The target is an archaeal Lrp/AsnC family transcriptional regulator.

Target sequence: MVIGFILISTAPAKEHDVFKSLMNVPEIVELHPLFGEYDLIAKIEARDFNTMGQIVVEKVRSIPGVIDTKTLTGIKFT

Starting binder sequence: SPELRRMAEEIIAILEEIARVFARSMRRMGGPGEAEEMLRLARRAVEAIRRDPESLEELARRAEREFDAMFAFFARFRERLREREEAARR

Folding the sequences together gives this model.
Amino acid sequence: MVIGFILISTAPAKEHDVFKSLMNVPEIVELHPLFGEYDLIAKIEARDFNTMGQIVVEKVRSIPGVIDTKTLTGIKFT
Amino acid sequence: SPELRRMAEEIIAILEEIARVFARSMRRMGGPGEAEEMLRLARRAVEAIRRDPESLEELARRAEREFDAMFAFFARFRERLREREEAARR
């Protein structure tokens, strides 16, 4: 299992919609709104680093309103 | 061990980035004192990660505790801000 953190920028006025969509992603175990350069930070748990990359592309960057992401990987646990 | 040192440095880089992001957010939400406390928390976390761990397992447990503490501190700040806003509307 690996843990990573993703910083998310959203389109204006899309922060709430993106937040709600991210709440449906089971691999996201913590999610917080931010103010500043990024609008959201998520803690992601995945089987491995390859799976984490797939989650980011397929389940996060695909959400309408997501402009950009920065992934801070990765702490491998057991 | 070179592997332990490498993992520790990666963890430190992530701790520092998250602390910077949280502190900036806290300042913008009107909490400059809490932002400074977040940065102090991060410095203590960095010190804990740099101490010689006996194993990768021990290092991972330390890292998890430090990230959890940072996230909990940020979440508590957000909750206190929400409470202040609700009180002001009453």

All structures and binding effects described here are computed, not measured.

Q: With the starting design as the reference, what happens on changing binder phenylalanine 71 to aspartate, in helix 3?

A: The variant is predicted to bind far more weakly. Phe71 lies against Phe5, Glu30, His32 and Ile41 on the target's strands, whereas the aspartate variant cannot be placed reliably on the target. The likely cost is twofold: a broad nonpolar ring disappears, and a negative charge arrives near the target's Glu30. The edit is dropped, since only a predicted improvement replaces the reference.

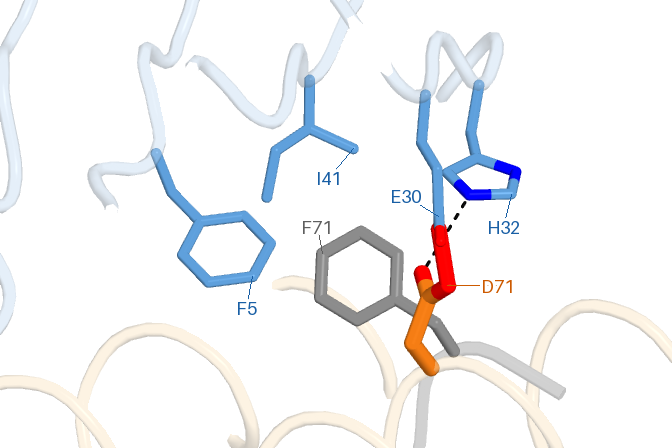
Phenylalanine 71 to aspartate, with the old side chain in gray, the new one in orange, and target Phe5, Glu30, His32 and Ile41 in blue. Throughout, dashed lines are the polar contacts of just the one model drawn; only those that persist from model to model count as bonds in the text.

Q: What about arginine 78 to lysine, farther along helix 3?

A: Predicted binding is about the same. Arg78 forms a hydrogen bond with the target's His32 and rests on Pro33, while lysine keeps the positive charge but only grazes them. That hydrogen bond therefore seems to contribute little, and the reference keeps Arg78.

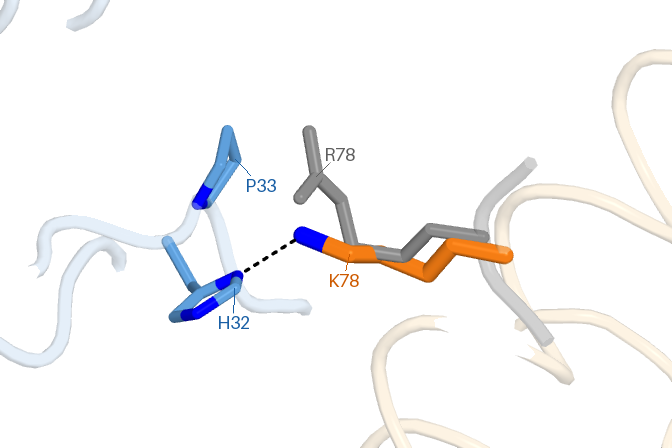
Arginine 78 to lysine, beside target His32 and Pro33.

Q: How does phenylalanine 67 to leucine, also in helix 3, fare?

A: It is predicted to bind about as tightly as the reference. Phe67 touches the target's Phe5 and Ile75, and the smaller leucine reaches only Phe5. Binder Arg78 also loses its hydrogen bond to target His32. An aliphatic side chain appears able to stand in for the ring here, though the reference stays unchanged.

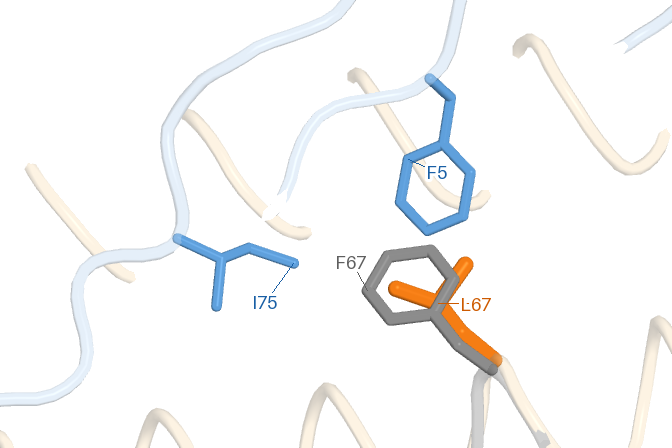
Phenylalanine 67 to leucine, with target Phe5 and Ile75.

Q: What follows from pairing serine 25 to leucine, in helix 1, with alanine 75 to glutamate, in helix 3?

A: Together they give a design predicted to bind far more weakly. In the reference, Ser25 sits against the target's Leu34 and hydrogen-bonds to the backbone of Phe35, while binder Ala75 just brushes target His32. The variant has no dependable bound structure. Leucine lacks the hydroxyl and may crowd this target loop, but the new charge at position 75 could also be responsible.

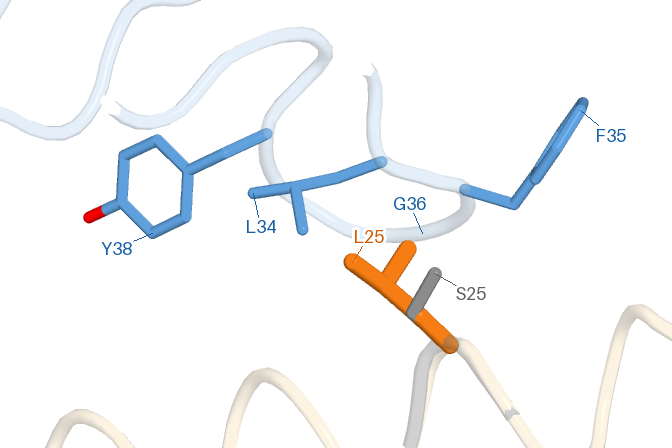
Serine 25 to leucine, overlaid on the earlier design's pose, with target Leu34, Phe35, Gly36 and Tyr38.

Q: And arginine 28 to aspartate, in helix 1, with alanine 60 to isoleucine, in helix 3?

A: This variant is predicted to bind more weakly. Arg28 lies along the target's Phe35 and Gly36, which the short aspartate hardly reaches. Ile60 keeps alanine's contact with target Phe77 and adds Lys76. Elsewhere, binder Leu56 meets target Thr78, and binder Arg78 loses its hydrogen bond. Lost cover over the loop may outweigh the added packing, although the edits cannot be judged separately.

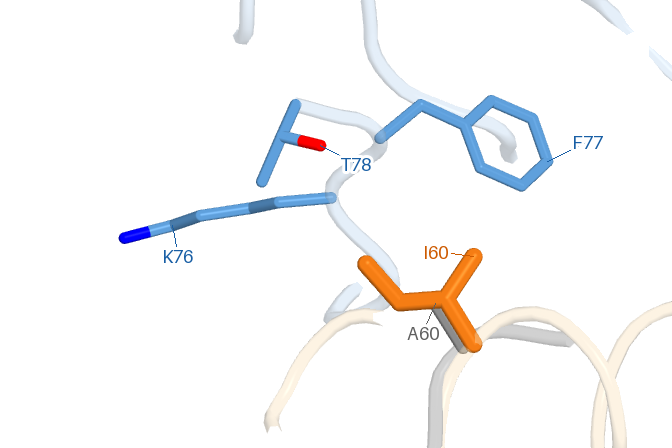
Alanine 60 to isoleucine, near target Lys76, Phe77 and Thr78.

Q: What does phenylalanine 74 to tyrosine do in helix 3?

A: The design is predicted to bind more tightly. Tyrosine preserves the ring's packing against the target's His32 and Leu34 and adds a hydrogen bond to the backbone of Pro33. Gaining a polar anchor without giving up nonpolar surface plausibly explains the result, even though binder Arg78 no longer bonds to target His32. The Tyr74 variant becomes the reference.

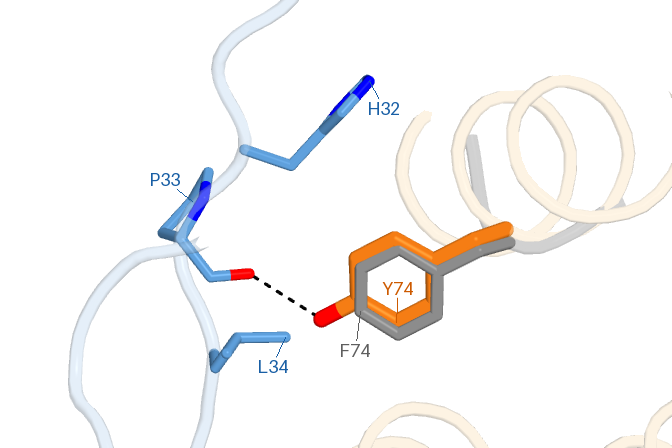
Phenylalanine 74 to tyrosine, with target His32, Pro33 and Leu34.

Q: What happens with serine 25 to isoleucine alone?

A: It is predicted to bind far more weakly. Ser25 nestles against the target's Leu34 and Phe35 and hydrogen-bonds to the Phe35 backbone. With isoleucine, no trustworthy placement emerges. A branched, nonpolar side chain probably both crowds the loop and leaves its backbone without a partner, a reading that also fits the earlier leucine variant.

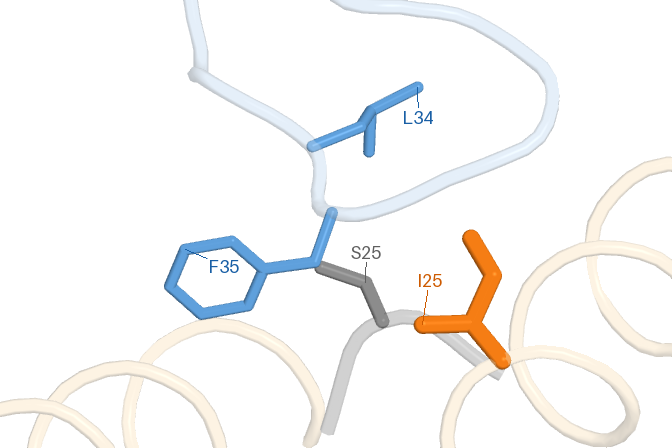
Serine 25 to isoleucine, beside target Leu34 and Phe35.

Q: How about glutamate 64 to leucine, in helix 3?

A: The prediction hardly moves. Glu64 rests on the target's Phe77, and leucine keeps that contact while also reaching Ile3. A nonpolar side chain suits these neighbors chemically, but the extra contact brings no clear benefit, so Glu64 stays.

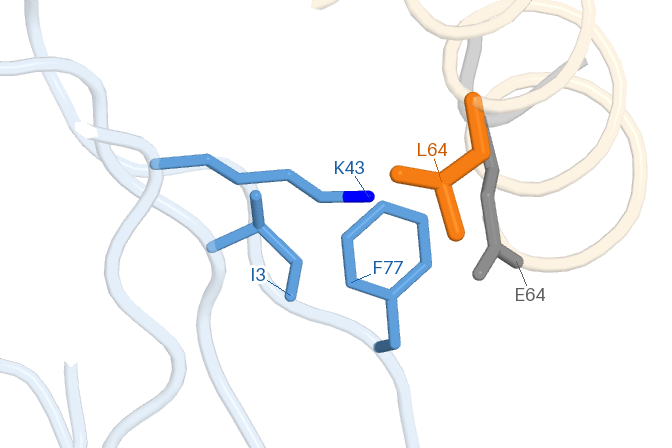
Glutamate 64 to leucine, with target Ile3, Lys43 and Phe77.

Q: What is the effect of alanine 60 to glycine?

A: The variant is predicted to bind much as the reference does. Removing alanine's methyl group leaves only a glancing contact with the target's Phe77. Glycine also tends to make helices less stable, yet neither difference appears to matter much here.

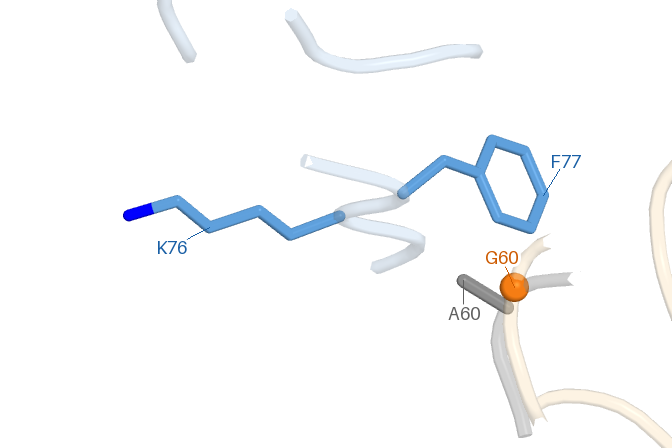
Alanine 60 to glycine, near target Lys76 and Phe77.

Q: What comes of combining glutamate 64 to isoleucine with phenylalanine 71 to arginine?

A: The combination is predicted to bind far more weakly. In the reference, Glu64 touches target Phe77 and binder Phe71 covers the target's Phe5, Glu30, His32 and Ile41. Where the variant sits is uncertain. Because position 64 tolerates leucine, the charged replacement for Phe71 is the likelier cause, though this variant does not isolate it.

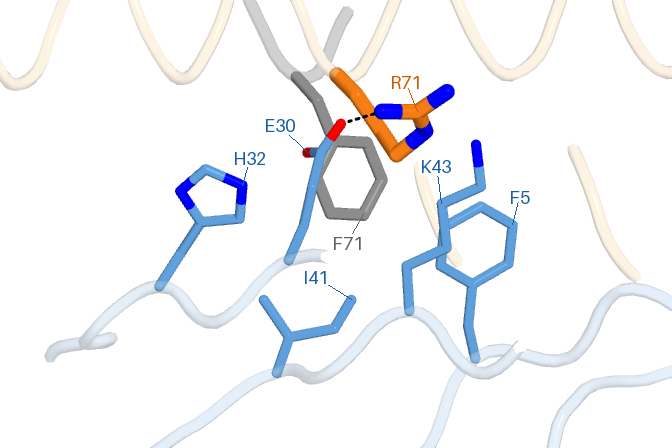
Phenylalanine 71 to arginine, among target Phe5, Glu30, His32, Ile41 and Lys43.

Q: What about arginine 24 to glutamate, in helix 1, with phenylalanine 67 to leucine?

A: With both edits, the design is predicted to bind more tightly. Arg24 only skims the target's Phe35 and Gly36, whereas Glu24 settles onto Gly36, despite the like charge of target Glu37 nearby. Leu67 keeps the contact with target Phe5 and gives up Ile75, which binder Ala63 now touches. Binder Arg20 gains a salt bridge to target Glu37, and binder Glu64 reaches target Ile3.

Leu67 alone made little difference in the starting design, so the gain may come from replacing Arg24 or from the edits jointly adjusting the fit. Both join Tyr74 in the new reference.

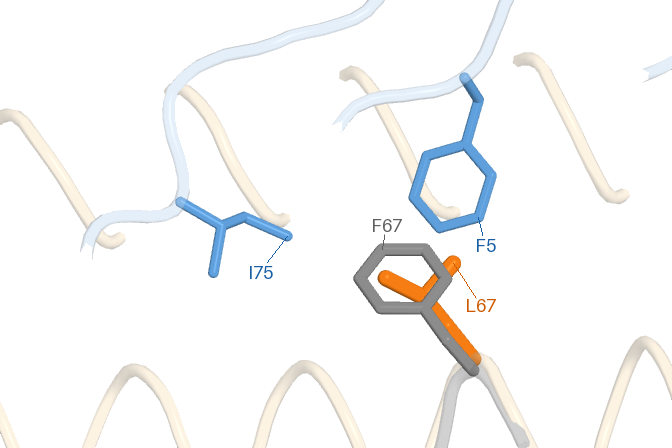
Phenylalanine 67 to leucine, beside target Phe5 and Ile75.

Q: How does isoleucine 18 to arginine, in helix 1, turn out?

A: This design is predicted to bind far more weakly. Ile18 fits against Phe5, Ile41 and Leu72, a nonpolar patch on the target's strands, and the arginine variant yields no reliable complex. A long, charged side chain would probably have to shed water there without finding an opposite charge in return.

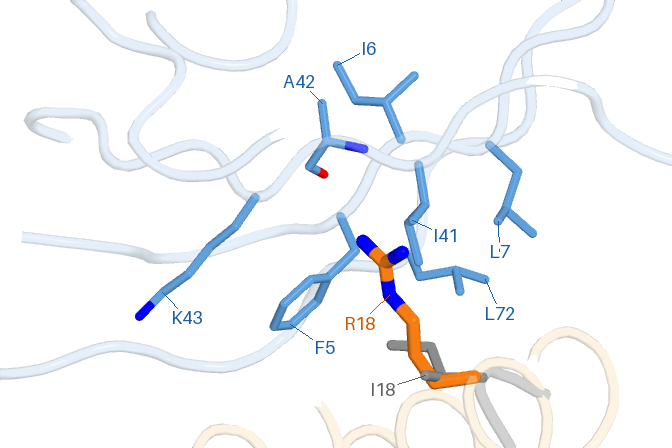
Isoleucine 18 to arginine, overlaid on the earlier design's pose, with target residues including Phe5, Leu7, Ile41 and Leu72.

Q: What happens with glutamate 24 to glutamine plus arginine 43 to alanine, in helix 2?

A: Predicted binding is essentially unchanged. Gln24 still lies on the target's Gly36 and trades the like-charge pairing with Glu37 for a hydrogen bond to its backbone. Binder position 43 makes no lasting target contact in either form. A negative charge at position 24 thus appears unnecessary, and neither edit is kept.

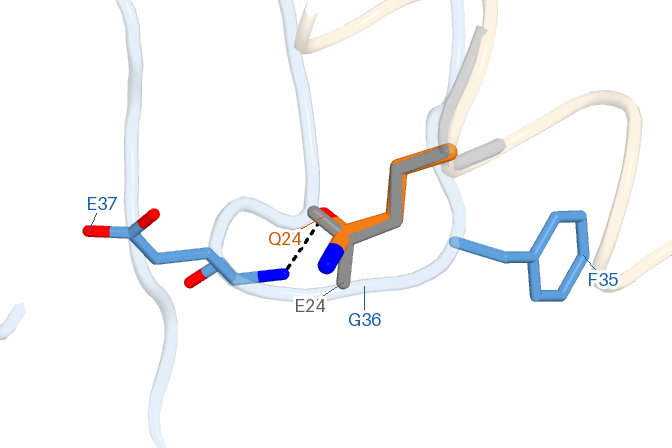
Glutamate 24 to glutamine, with target Phe35, Gly36 and Glu37.

Q: And valine 21 to aspartate, in helix 1?

A: The variant is predicted to bind far more weakly. Val21 contacts the target's Leu7 and Leu34. Aspartate leaves Leu7, lies against Leu34, Gly36 and Glu37, and hydrogen-bonds to the backbone of Glu37 and Tyr38. Binder Arg28 and Arg78 also gain hydrogen bonds, but binder Ile14 and Ala63 lose target Ile75, and binder Glu64 loses a salt bridge to target Lys43. The new bonds seemingly cannot repay the lost packing and the cost of burying a charge.

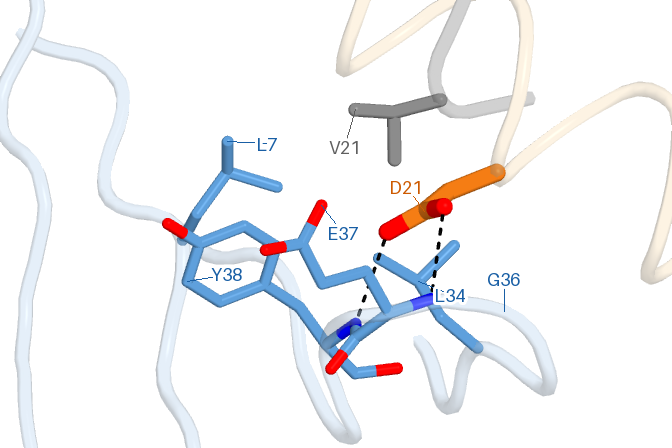
Valine 21 to aspartate, with target Leu7, Leu34, Gly36, Glu37 and Tyr38.

Q: What do phenylalanine 71 to glutamine and arginine 78 to alanine do together?

A: They leave the binder predicted to bind far more weakly. Gln71 holds on to the target's Phe5 but loses Glu30, His32 and Ile41, and Ala78 falls short of target Pro33. Binder Ile14 also loses target Phe5, and binder Ala63 loses target Ile75. Given the tolerance for lysine at position 78, the missing ring is the more probable cause, though alanine may contribute.

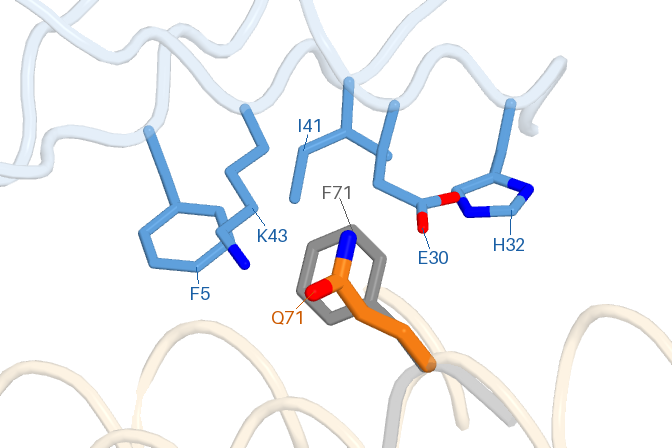
Phenylalanine 71 to glutamine, among target Phe5, Glu30, His32, Ile41 and Lys43.

Q: What about glutamate 17 to methionine, in helix 1, with phenylalanine 71 to tryptophan?

A: This variant is also predicted to bind far more weakly. Met17 touches the target's Leu7, Lys70 and Leu72 but cannot make the salt bridge that Glu17 forms with Lys70. Trp71 keeps phenylalanine's partners and extends to target Ala42 and Lys43. Meanwhile, binder Ile11 and Ile14 lose target Ile75, and binder Ile18 loses target Ile41. The larger ring may disturb the seating of helix 1, the salt bridge may matter, or both.

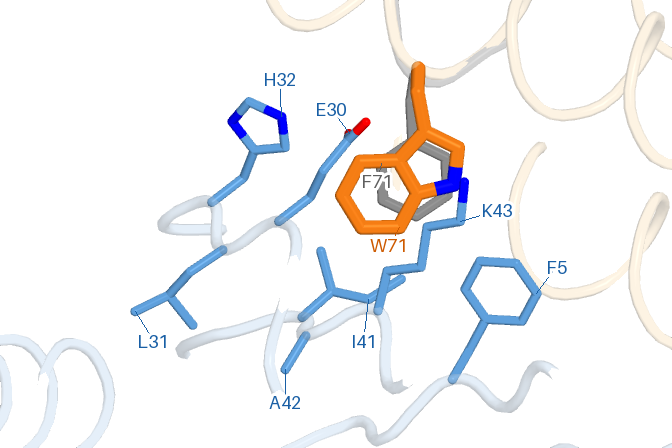
Phenylalanine 71 to tryptophan, with target residues including Phe5, His32, Ile41, Ala42 and Lys43.

Q: How do glutamate 10 to serine, in helix 1, and glutamate 57 to aspartate, in helix 3, fare?

A: They make little difference to predicted binding. Glu10 merely brushes the target's Gly74, and serine is similarly loose beside Thr73 and Gly74. Asp57 keeps glutamate's hydrogen bond to the backbone of target Thr78 and exchanges packing on Phe77 for packing and further hydrogen bonding with Thr78. Binder Ala63 loses target Ile75. These small trades may cancel, and the reference stands.

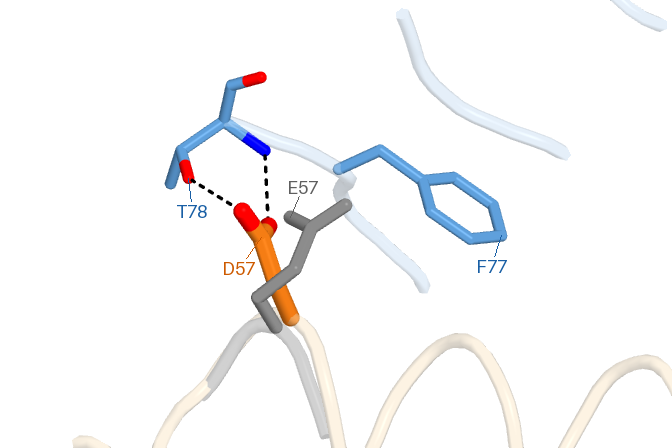
Glutamate 57 to aspartate, near target Phe77 and Thr78.

Q: What does glutamate 24 to methionine do?

A: The design is predicted to bind about equally well. Methionine removes the like charge near the target's Glu37 but only grazes Phe35 and Gly36. Since glutamate, glutamine and methionine variants perform similarly, close packing on Gly36 is unlikely to explain the earlier gain by itself.

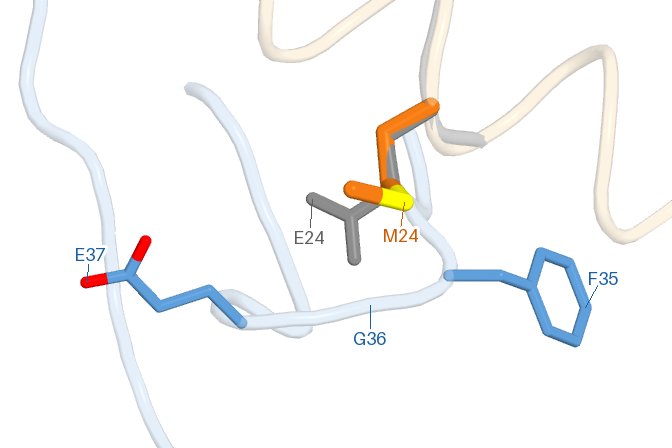
Glutamate 24 to methionine, beside target Phe35, Gly36 and Glu37.

Q: What is the effect of isoleucine 14 to asparagine, in helix 1?

A: It is predicted to bind more weakly. Ile14 spans the target's Phe5, Leu72, Thr73 and Ile75. Asparagine keeps Leu72 and hydrogen-bonds to the Thr73 backbone but loses Phe5 and Ile75. Binder Glu64 also parts from target Ile3, Lys43 and the like-charged Glu45. As at position 21, backbone hydrogen bonding seems a poor exchange for nonpolar packing.

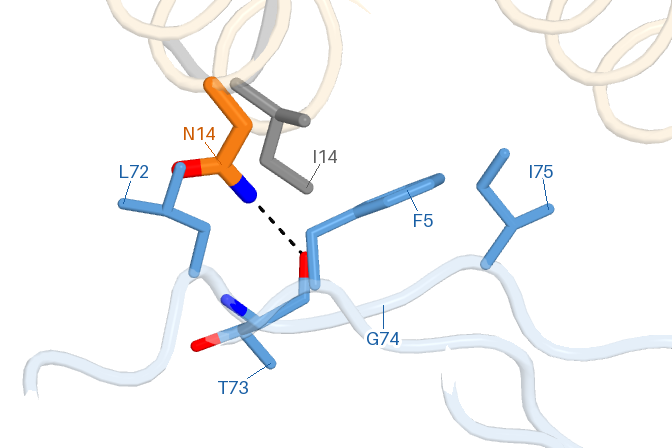
Isoleucine 14 to asparagine, with target Phe5, Leu72, Thr73, Gly74 and Ile75.

The best design overall carries arginine 24 to glutamate, phenylalanine 67 to leucine and phenylalanine 74 to tyrosine. It is predicted to bind far more tightly than the starting design, and its interface is modelled with confidence.

Final binder sequence: SPELRRMAEEIIAILEEIARVFAESMRRMGGPGEAEEMLRLARRAVEAIRRDPESLEELARRAERELDAMFAFYARFRERLREREEAARR

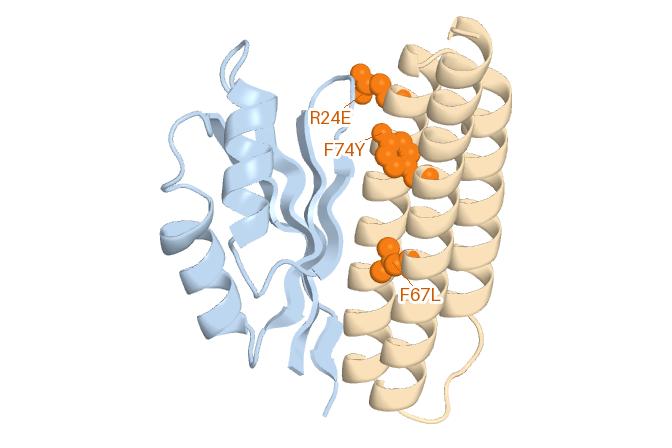
The whole final complex, with the target in pale blue, the binder in pale orange and the side chains that differ from the start as orange spheres.

The predictions favor a binder whose helices 1 and 3 cover the target's Phe5, Leu7, Leu34, Ile41 and Leu72 with nonpolar side chains. Binder Ile14, Ile18, Val21 and Phe71 appear to carry this core, while position 67 accepts leucine or phenylalanine. Along the target's stretch from Pro33 to Phe35, the favored residues offer a hydroxyl to the backbone: a small serine at binder position 25 and a tyrosine at 74. Binder Glu17 and Arg28 are reasonable to retain, although each was changed only alongside another edit.

Binder position 24 accepts glutamate, glutamine or methionine, and positions 10, 57, 60, 64 and 78 tolerate some change without clear reward. The predictions argue against polar or charged residues in the core, even when they add hydrogen bonds, and against bulky nonpolar side chains at position 25. They also favor leaving Phe71 alone, since every variant that replaces it is predicted to bind far more weakly.